# Substitutions in an antibody Fv against a Marinobacterium monooxygenase family protein

Target, an antibiotic biosynthesis monooxygenase family protein from Marinobacterium: MYARHLTFRSTPDNRPEIEAFAGEVYAFFQTLDGFVSVVFGVSEDETEYGSFSLWDTREAAENAGRRAGEEIATRHKRVMMTKAEVKYFEAFSPAQLNRRD

Starting Fv: VH: DVQLQESGPSLVKPSQTLSLTCSVTGDSSSYLIWSWIRKFPGNRLEYMGYVVGNKPGFYNPSLKSRISITRDTSKNQYYLDLNSVTTEDTATYYCANFNSDYWGQGTLVTVSA VL: DIVLTQSPATLSVTPGNSVSLSCRASQSVRMLLHWYQQKSHESPRLLIKYAKKLESGIPSRFRGRGRGTRFRLSINSVETEDFGMYFCQQLFSQLKTFGGGTKLEIK

Co-folded model of the target and the binder:
């Protein structure tokens, strides 16, 4: 499994639009093969926003990021005040996290 | 700007399938997610669900066994199919984008024997 | 389901006076709440998005505020064209529920 970490900077006033944008991204990710999960986050001062998404393969994660950039993010460029920084991580889990409670 | 317009029958008999079309015009190519909403007599609004690209997105659980929302990206249209209608499905049906910035004018559908 | 409770159900006001409409959510929707006006035989018109952002073309006498579970729509100096139904909608969940509405009518 691979994780995709995306961050960008914005403002506190943009937070509601960014949260709505994240909802659109989530609805889109749910339709993609290989999607496992996503968490969206914001820094305490509300100036940095991002996501951490989990995918079956690196290719799935890269495809999802490319399509979300082209098909969703283009309508929200005004709230993405910096170029998105994207990193990929090979995911690993301790045995305890594989338990489903 | 995006414009939405509902079309379809105004009268449907009980047990039939209600089928509506939403035609999207204007600068709509960058919008991926489209929804249906209905308003019952007495001014109650109900969110019905949405389609994501050409794949099912979400359906209101109260309608899940009866509802289908589909999209033809080549025609810039998306569709509502509601099976096995009853008189309780009489409503004004609206199409809208995902965050409801744009609404169609609405179409009244009456379900009557 | 997230339930939105609007109050009052009906509000009678003389033009020129100010009013405030309430929308309460059964759980936090943060600021993902829209306000709509709907007049007879028209589609809903977006007034306020994201709790407080005035939509383009909407008069500045309209103001939204709140976050979490409690939201208000204020109309300063009501004008005759303001009478009609007002709805709130939350966009926090997949099932984007609406409030039951407030009818604003002439006193």
């Amino acid at each position: 499994m691979y994780a995709r970490h995306l961050t960008f900077r914005s403002t506190p006033d943009n937070r509601p639009e960014i949260e709505a944008f994240a909802g659109e991204v989530y609805a889109f990710f749910q339709t993609l093969d290989g999607f496992v999960s996503v968490v969206f986050g914001v820094s305490e001062d509300e100036t940095e926003y991002g996501s951490f998404s989990l995918w079956d393969t690196r290719e799935a994660a890269e495809n999802a990021g490319r399509r979300a950039g082209e098909e969703i993010a283009t309508r929200h460029k005004r709230v993405m005040m910096t170029k998105a920084e994207v990193k990929y991580f090979e995911a690993f889990s301790p045995a305890q996290l594989n338990r489903r409670d | 700007d995006v414009q939405l317009q509902e079309s379809g029958p105004s009268l449907v008999k009980p047990s039939q399938t209600l089928s509506l079309t939403c035609s999207v015009t204007g600068d709509s190519s960058s919008y991926l997610i489209w929804s249906w909403i209905r308003k019952f007599p007495g001014n109650r609004l109900e969110y019905m669900g949405y389609v994501v690209g050409n794949k099912p997105g979400f359906y209101n659980p109260s309608l899940k066994s009866r509802i289908s929302i589909t999209r033809d990206t080549s025609k810039n249209q998306y569709y509502l199919d509601l099976n096995s209608v009853t008189t309780e499905d009489t409503a004004t049906y609206y199409c809208a984008n995902f965050n409801s910035d744009y609404w169609g004018q609405g179409t009244l559908v009456t379900v009557s024997a | 389901d997230i339930v939105l409770t609007q109050s009052p159900a009906t509000l009678s006001v003389t033009p020129g006076n100010s009013v405030s409409l309430s929308c309460r959510a059964s759980q936090s929707v943060r600021m993902l709440l829209h306000w709509y006006q709907q007049k007879s035989h028209e589609s809903p018109r977006l007034l306020i998005k994201y709790a407080k952002k005035l939509e383009s073309g909407i008069p500045s006498r309209f103001r939204g505020r709140g976050r979490g579970t409690r939201f208000r729509l204020s109309i300063n100096s009501v004008e005759t064209e303001d009478f009609g139904m007002y709805f709130c909608q939350q966009l926090f969940s997949q099932l984007k529920t609406f409030g039951g509405g407030t009818k604003l009518e002439i006193k």

The site is helical. At the start, VL covers target Pro16, Glu17, Glu19 and Ala20, while VH lies along target Gly23 to Thr31 and reaches Ile72 and Arg75. Binder residues are marked VH or VL and numbered sequentially along each chain.

All structures and outcomes here are computed predictions about the interface, not measurements. Each step modifies the running best, initially the starting Fv.

## Step 1

Problem: Do VH S30K and VL Y50N reduce predicted affinity for the target?

Solution: Yes, greatly, and both are dropped. VL Tyr50 lies against target Pro16, Glu17 and Ala20, whereas asparagine reaches only Pro16, suggesting that this patch needs a broad ring. VH Lys30 keeps the backbone hydrogen bond to target Arg75 but no longer packs against it.

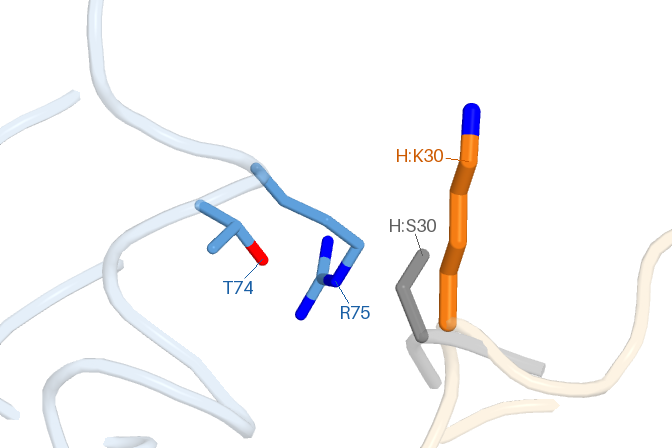
VH S30K beside target Thr74 and Arg75, with the old side chain gray, the new one orange and target residues blue. The close-ups each come from a single predicted structure, whose polar contacts are dashed; the text follows the consensus of the predictions, so the two can differ.

## Step 2

Problem: In what direction, if any, would VH D27H and Y31F move predicted binding?

Solution: Upward, and both join the running best. VH Phe31 rests on target Arg75 as tyrosine did, so the hydroxyl seems dispensable. VH position 27 has no steady contact before or after. Elsewhere, VH Leu32 gains target Glu71, and VL Lys53 nears the like-charged target Arg78. Neither substitution can be credited alone.

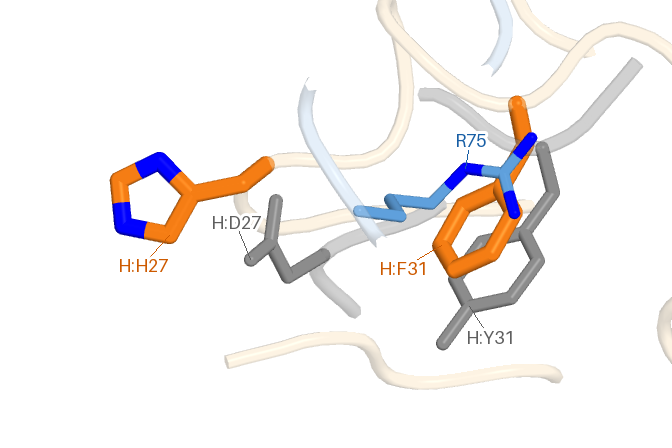
VH Y31F and D27H with target Arg75.

## Step 3

Problem: Would you expect VH S29D, L32P and V52I to loosen the binder's hold?

Solution: Yes, the predicted hold loosens sharply, so none is kept. Beforehand, VH Leu32 touches target Phe28, Glu71 and Ile72, VH Val52 meets target Phe28 and Thr31, and VH Ser29 has no steady partner. The variant cannot be placed reliably, leaving no contacts to compare. Proline may distort the loop.

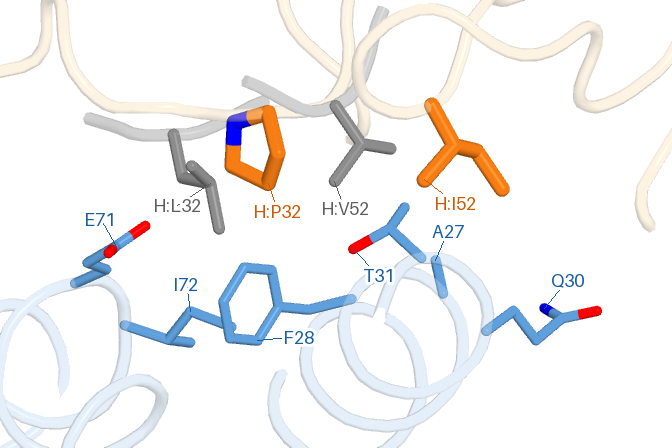
VH V52I and L32P near target Phe28, Thr31, Glu71 and Ile72.

## Step 4

Problem: Do VH S30Q, VH D101E and VL Y50F reduce modelled affinity?

Solution: No, they raise it in the model, and all are carried forward. VL Phe50 covers target Pro16, Glu17 and Ala20 just as tyrosine did. VH Ser30 only grazes target Glu71 and Arg75, and glutamine makes no steady contact; nor does either residue at VH position 101. The contacts leave the gain unexplained.

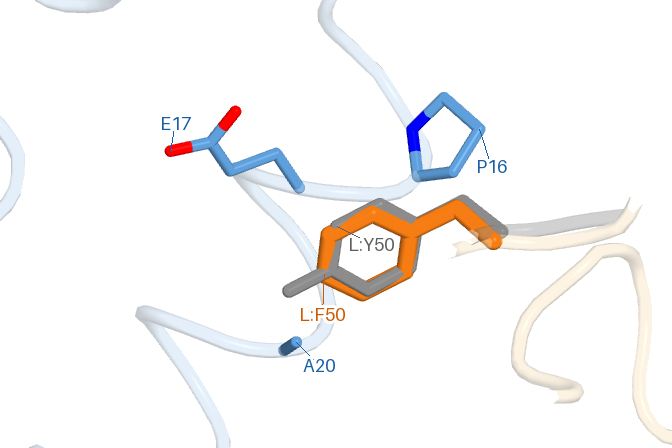
VL Y50F with target Pro16, Glu17 and Ala20.

## Step 5

Problem: Which way, if at all, would VH L32V and VL Q94E move computed binding?

Solution: Steeply downward, and the running best stands. VH Val32 keeps target Phe28 but loses Glu71 and Ile72, plausibly because it is shorter than leucine. VL Glu94 gives up a faint touch on target Gln30. Packing also lapses elsewhere, at target Glu19, Ala20 and Ala27.

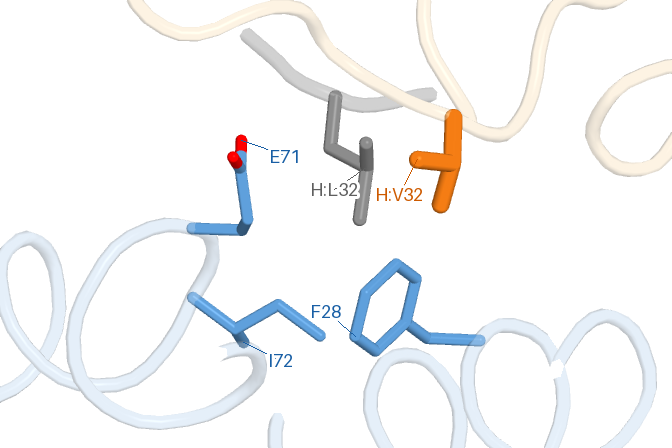
VH L32V with target Phe28, Glu71 and Ile72.

## Step 6

Problem: Would you expect VH L32M and Y50Q to loosen the hold on the target?

Solution: Yes, it is predicted to loosen greatly, and both are discarded. VH Met32 retains target Phe28 without Glu71 or Ile72, hinting that a hydrophobic chain needs leucine's shape here. VH Gln50 loses tyrosine's contact with target Ala27. VH Phe98 also leaves that alanine, and VL Leu32 leaves target Ala20.

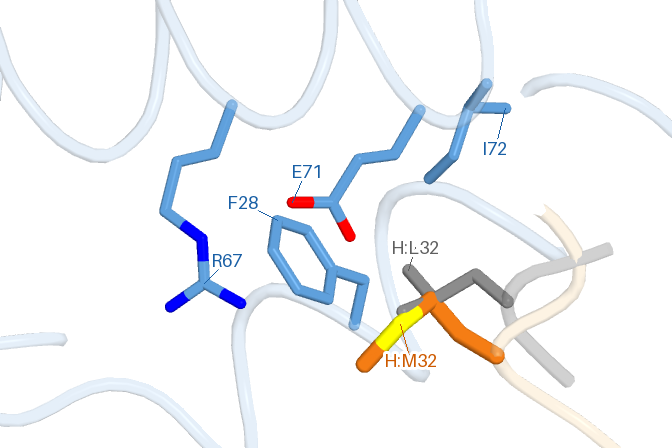
VH L32M with target Phe28, Arg67, Glu71 and Ile72.

## Step 7

Problem: Do VH Y50I and VL K96R reduce predicted affinity?

Solution: No, the prediction rises, and both enter the running best. VH Ile50 only brushes target Ala27, where tyrosine packed, and VL position 96 still has no steady contact. VL Gln94 gains target Tyr26, VL Arg30 approaches the like-charged target Arg15, and VH Phe98 leaves target Gly23 and Ala27. The benefit may come from a shift in how the Fv sits.

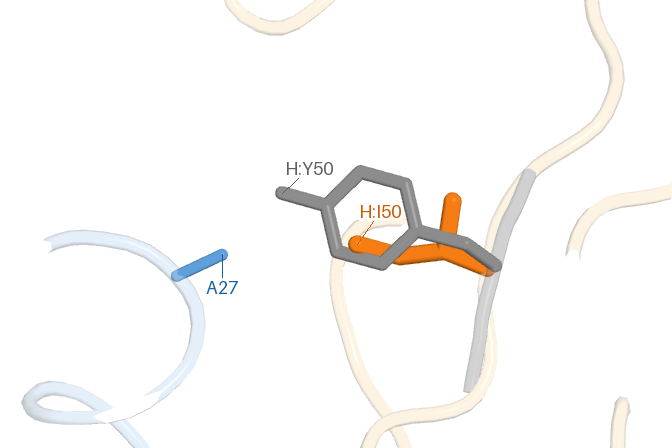
VH Y50I beside target Ala27.

## Step 8

Problem: In what direction, if any, would VH F31V and L32P move modelled binding?

Solution: Far downward, so neither stays. VH Val31 still meets target Arg75, but VH Pro32 keeps only target Glu71, losing the hydrophobic Phe28 and Ile72. VH Gln30, which in the running best packs against target Arg75 and hydrogen-bonds to it through the backbone, lets go. The loop may be changing shape.

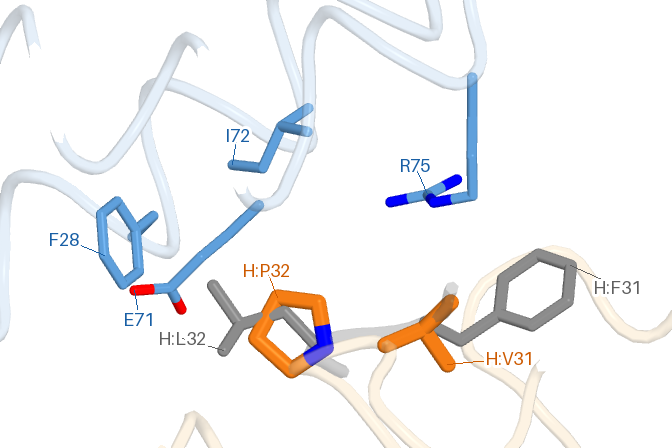
VH L32P and F31V with target Phe28, Glu71, Ile72 and Arg75.

## Step 9

Problem: Would you expect VL R30L, L32N and F50Y to loosen the binder's grip?

Solution: Yes, the computed grip is much looser, and all are dropped. VL Leu30 cannot form arginine's salt bridge to target Glu19. VL Asn32 hydrogen-bonds to that glutamate but gives up packing against target Pro16, Glu19 and Ala20, apparently a poor exchange. VL Tyr50 preserves the ring's contacts.

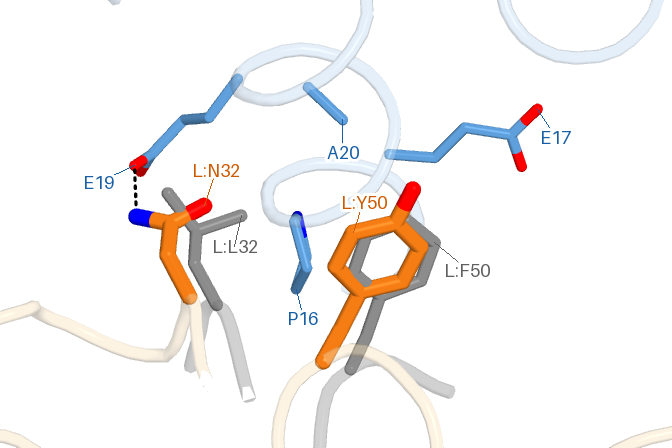
VL F50Y and L32N with target Pro16, Glu17, Glu19 and Ala20.

## Step 10

Problem: Do VH F31W and P56R reduce computed affinity?

Solution: Yes, it is predicted to fall, and the running best stands. VH Trp31 still rests on target Arg75, and VH Arg56 skims target Thr31 as proline did. However, packing is lost between VH Gln30 and target Arg75, and between VL Gln94 and target Tyr26. The added bulk may displace other residues.

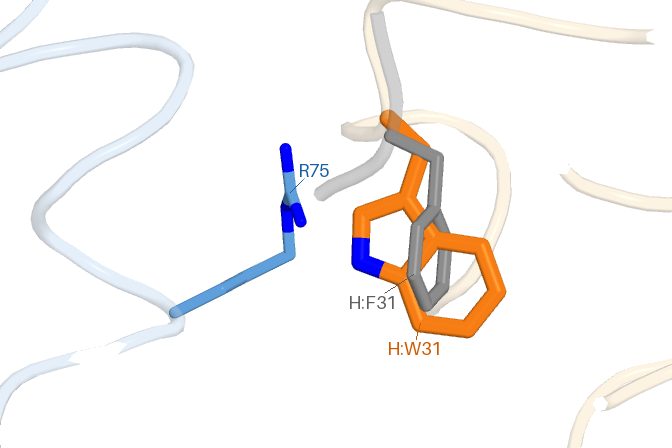
VH F31W beside target Arg75.

## Step 11

Problem: Which way, if at all, would VH N99I and VL R30Y move predicted binding?

Solution: Sharply downward, and neither is kept. VL Tyr30 merely grazes target Arg15 and Glu19, losing arginine's packing and salt bridge with the glutamate. That pairing probably outweighs any repulsion from Arg15. VH Ile99 also loses asparagine's faint contact with target Ala20 and Glu24, though VH Phe98 regains target Gly23.

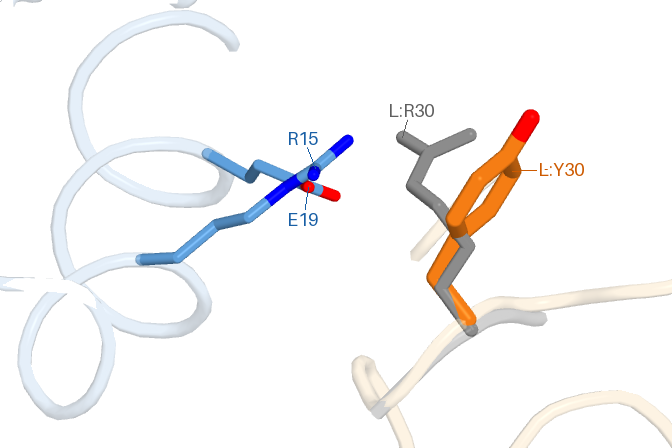
VL R30Y with target Arg15 and Glu19.

## Step 12

Problem: Would you expect VH F98S and VL M31L to loosen the hold?

Solution: Yes, the modelled hold loosens, so both are set aside. VH Ser98 replaces ring packing against target Glu24 with a hydrogen bond, which may gain little where water competes. VL Leu31 keeps target Pro16. Among other shifts, VL Lys53 loses a salt bridge to target Glu17, and VL Leu32 leaves target Ala20.

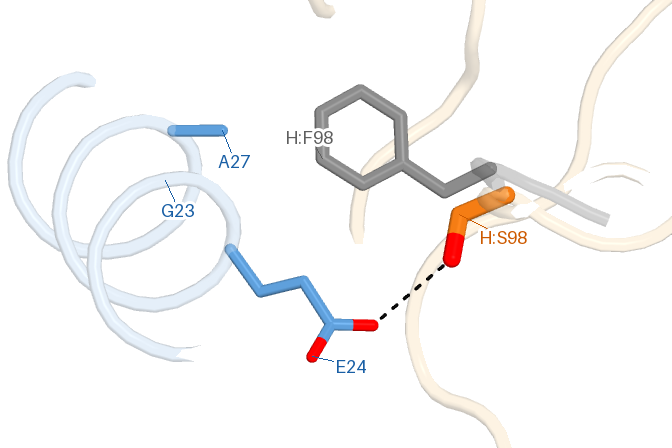
VH F98S with target Gly23, Glu24 and Ala27.

## Step 13

Problem: Do VH Q30Y and I33W reduce expected affinity?

Solution: Yes, the predicted drop is large, and neither is retained. In the running best, VH Gln30 engages target Arg75 and VH Ile33 sits against target Glu24. The variant has no dependable bound arrangement, so crowding by the larger rings is only a guess.

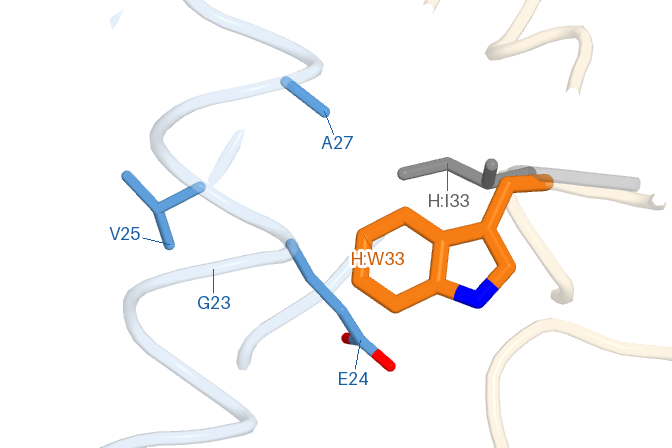
VH I33W laid onto the earlier design's pose, with target Gly23, Glu24, Val25 and Ala27.

## Step 14

Problem: In what direction, if any, would VL L32F and F50Y move computed binding?

Solution: Strongly downward, leaving the running best in place. VL Phe32 keeps target Glu19 but loses Pro16 and Ala20, suggesting that a flat ring fits less well than branched leucine. VL Tyr50 keeps its contacts. VL Arg30 stops packing against target Glu19, and VL Gln94 parts from target Tyr26 and Gln30.

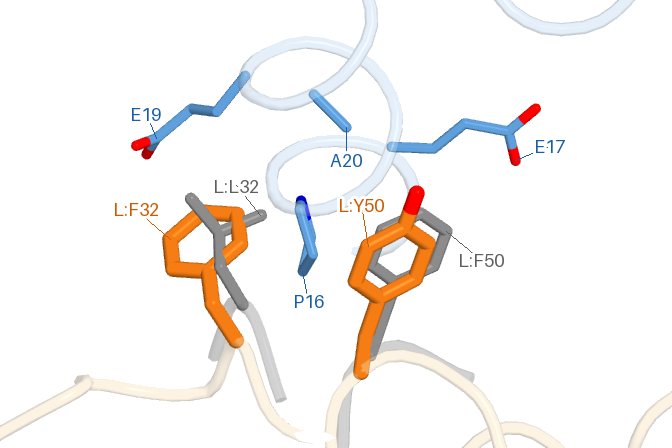
VL F50Y and L32F with target Pro16, Glu17, Glu19 and Ala20.

## Step 15

Problem: Would you expect VH Q30S and VL F50Y to loosen the binder's hold?

Solution: No, the predicted hold is about the same, and the running best stays. VH Ser30 keeps the packing and backbone hydrogen bond with target Arg75, while VL Tyr50 covers target Pro16, Glu17 and Ala20 as before. This suggests that the losses in steps 9 and 14 come from the substitutions accompanying VL F50Y.

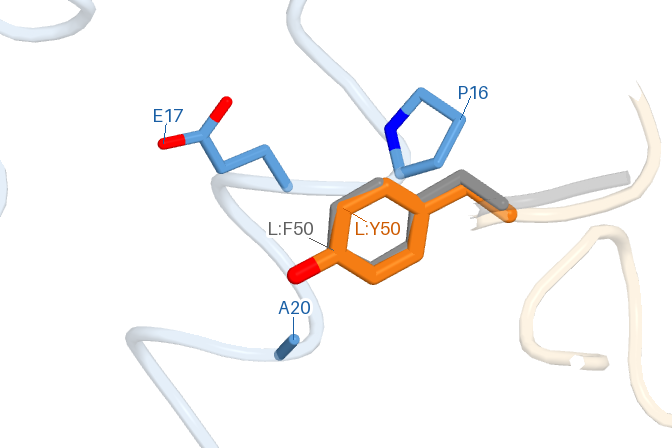
VL F50Y with target Pro16, Glu17 and Ala20.

## Step 16

Problem: Do VH I33F and I50L reduce modelled affinity?

Solution: Yes, the model has it falling, and both are dropped. VH Phe33 keeps target Glu24 and adds Phe28 and Ile72, but VH Leu50 loses a light touch on target Ala27, and VH Gln30 stops packing against target Arg75. The ring may reach further at the cost of the surrounding fit.

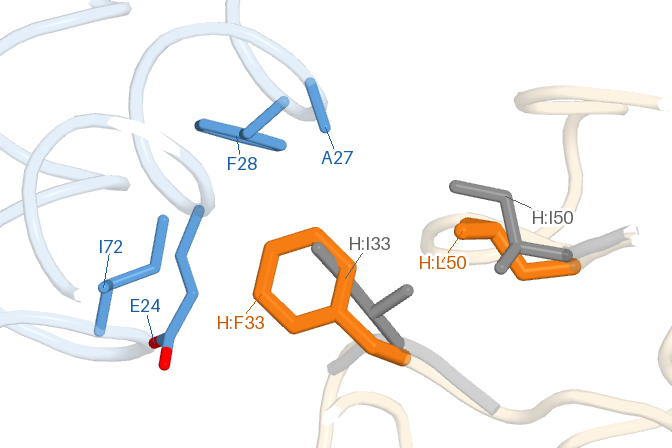
VH I33F and I50L with target Glu24, Ala27, Phe28 and Ile72.

## Step 17

Problem: Which way, if at all, would VH L32P and VL F50Y move predicted binding?

Solution: Far downward, so neither is kept. VH Pro32 retains target Phe28, Glu71 and Ile72, and VL Tyr50 keeps its patch. VH Lys55 gains a salt bridge to target Asp33, while VL Gln94 loses target Tyr26. These contacts hardly explain the drop. Since step 15 tolerates VL F50Y, proline is the likelier cause, perhaps through backbone strain.

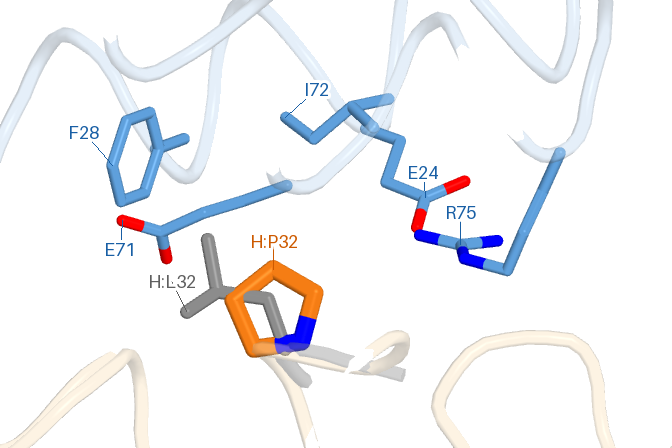
VH L32P with target Glu24, Phe28, Glu71, Ile72 and Arg75.

## What the predictions favor

The overall best is the design from step 7: VH: DVQLQESGPSLVKPSQTLSLTCSVTGHSSQFLIWSWIRKFPGNRLEYMGIVVGNKPGFYNPSLKSRISITRDTSKNQYYLDLNSVTTEDTATYYCANFNSEYWGQGTLVTVSA VL: DIVLTQSPATLSVTPGNSVSLSCRASQSVRMLLHWYQQKSHESPRLLIKFAKKLESGIPSRFRGRGRGTRFRLSINSVETEDFGMYFCQQLFSQLRTFGGGTKLEIK

It carries VH D27H, S30Q, Y31F, Y50I and D101E, with VL Y50F and K96R. Its interface is confidently modelled, and its predicted binding is far better than the starting Fv's.

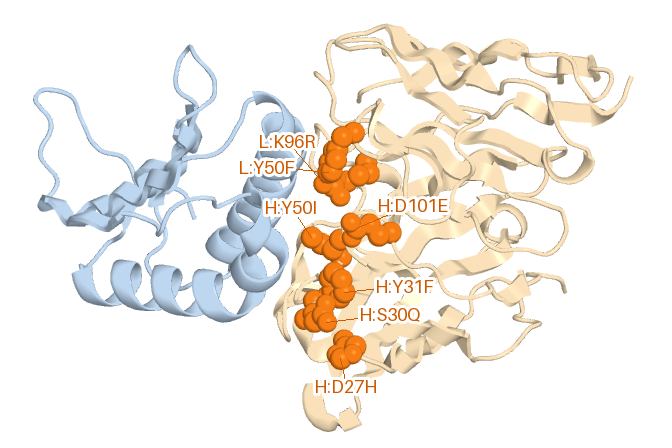
The final complex, with the target pale blue, the binder pale orange and side chains that differ from the start as orange spheres.

On VL, the predictions favor nonpolar packing flanked by positive charge. VL Leu32 and an aromatic ring at VL position 50, phenylalanine or tyrosine, cover target Pro16 and Ala20. Beside them, VL Arg30 and Lys53 pair with target Glu19 and Glu17 respectively, while VL Gln94 reaches target Tyr26 and Gln30.

On VH, they favor Leu32 against target Phe28, Glu71 and Ile72, with VH Ile33 and Phe98 against target Glu24. Target Arg75 is met by VH Phe31 and by a backbone hydrogen bond at VH position 30, where glutamine or serine serves.

They disfavor designs that replace Leu32 in either chain, remove VL Arg30, put an aromatic ring at VH position 33, or trade a packing side chain for a small polar one, even when a hydrogen bond results. Because the substitutions come in groups, each preference is an inference. Together they point to hydrophobic side chains of closely matched size and shape, with the salt bridges to the target's glutamates left intact.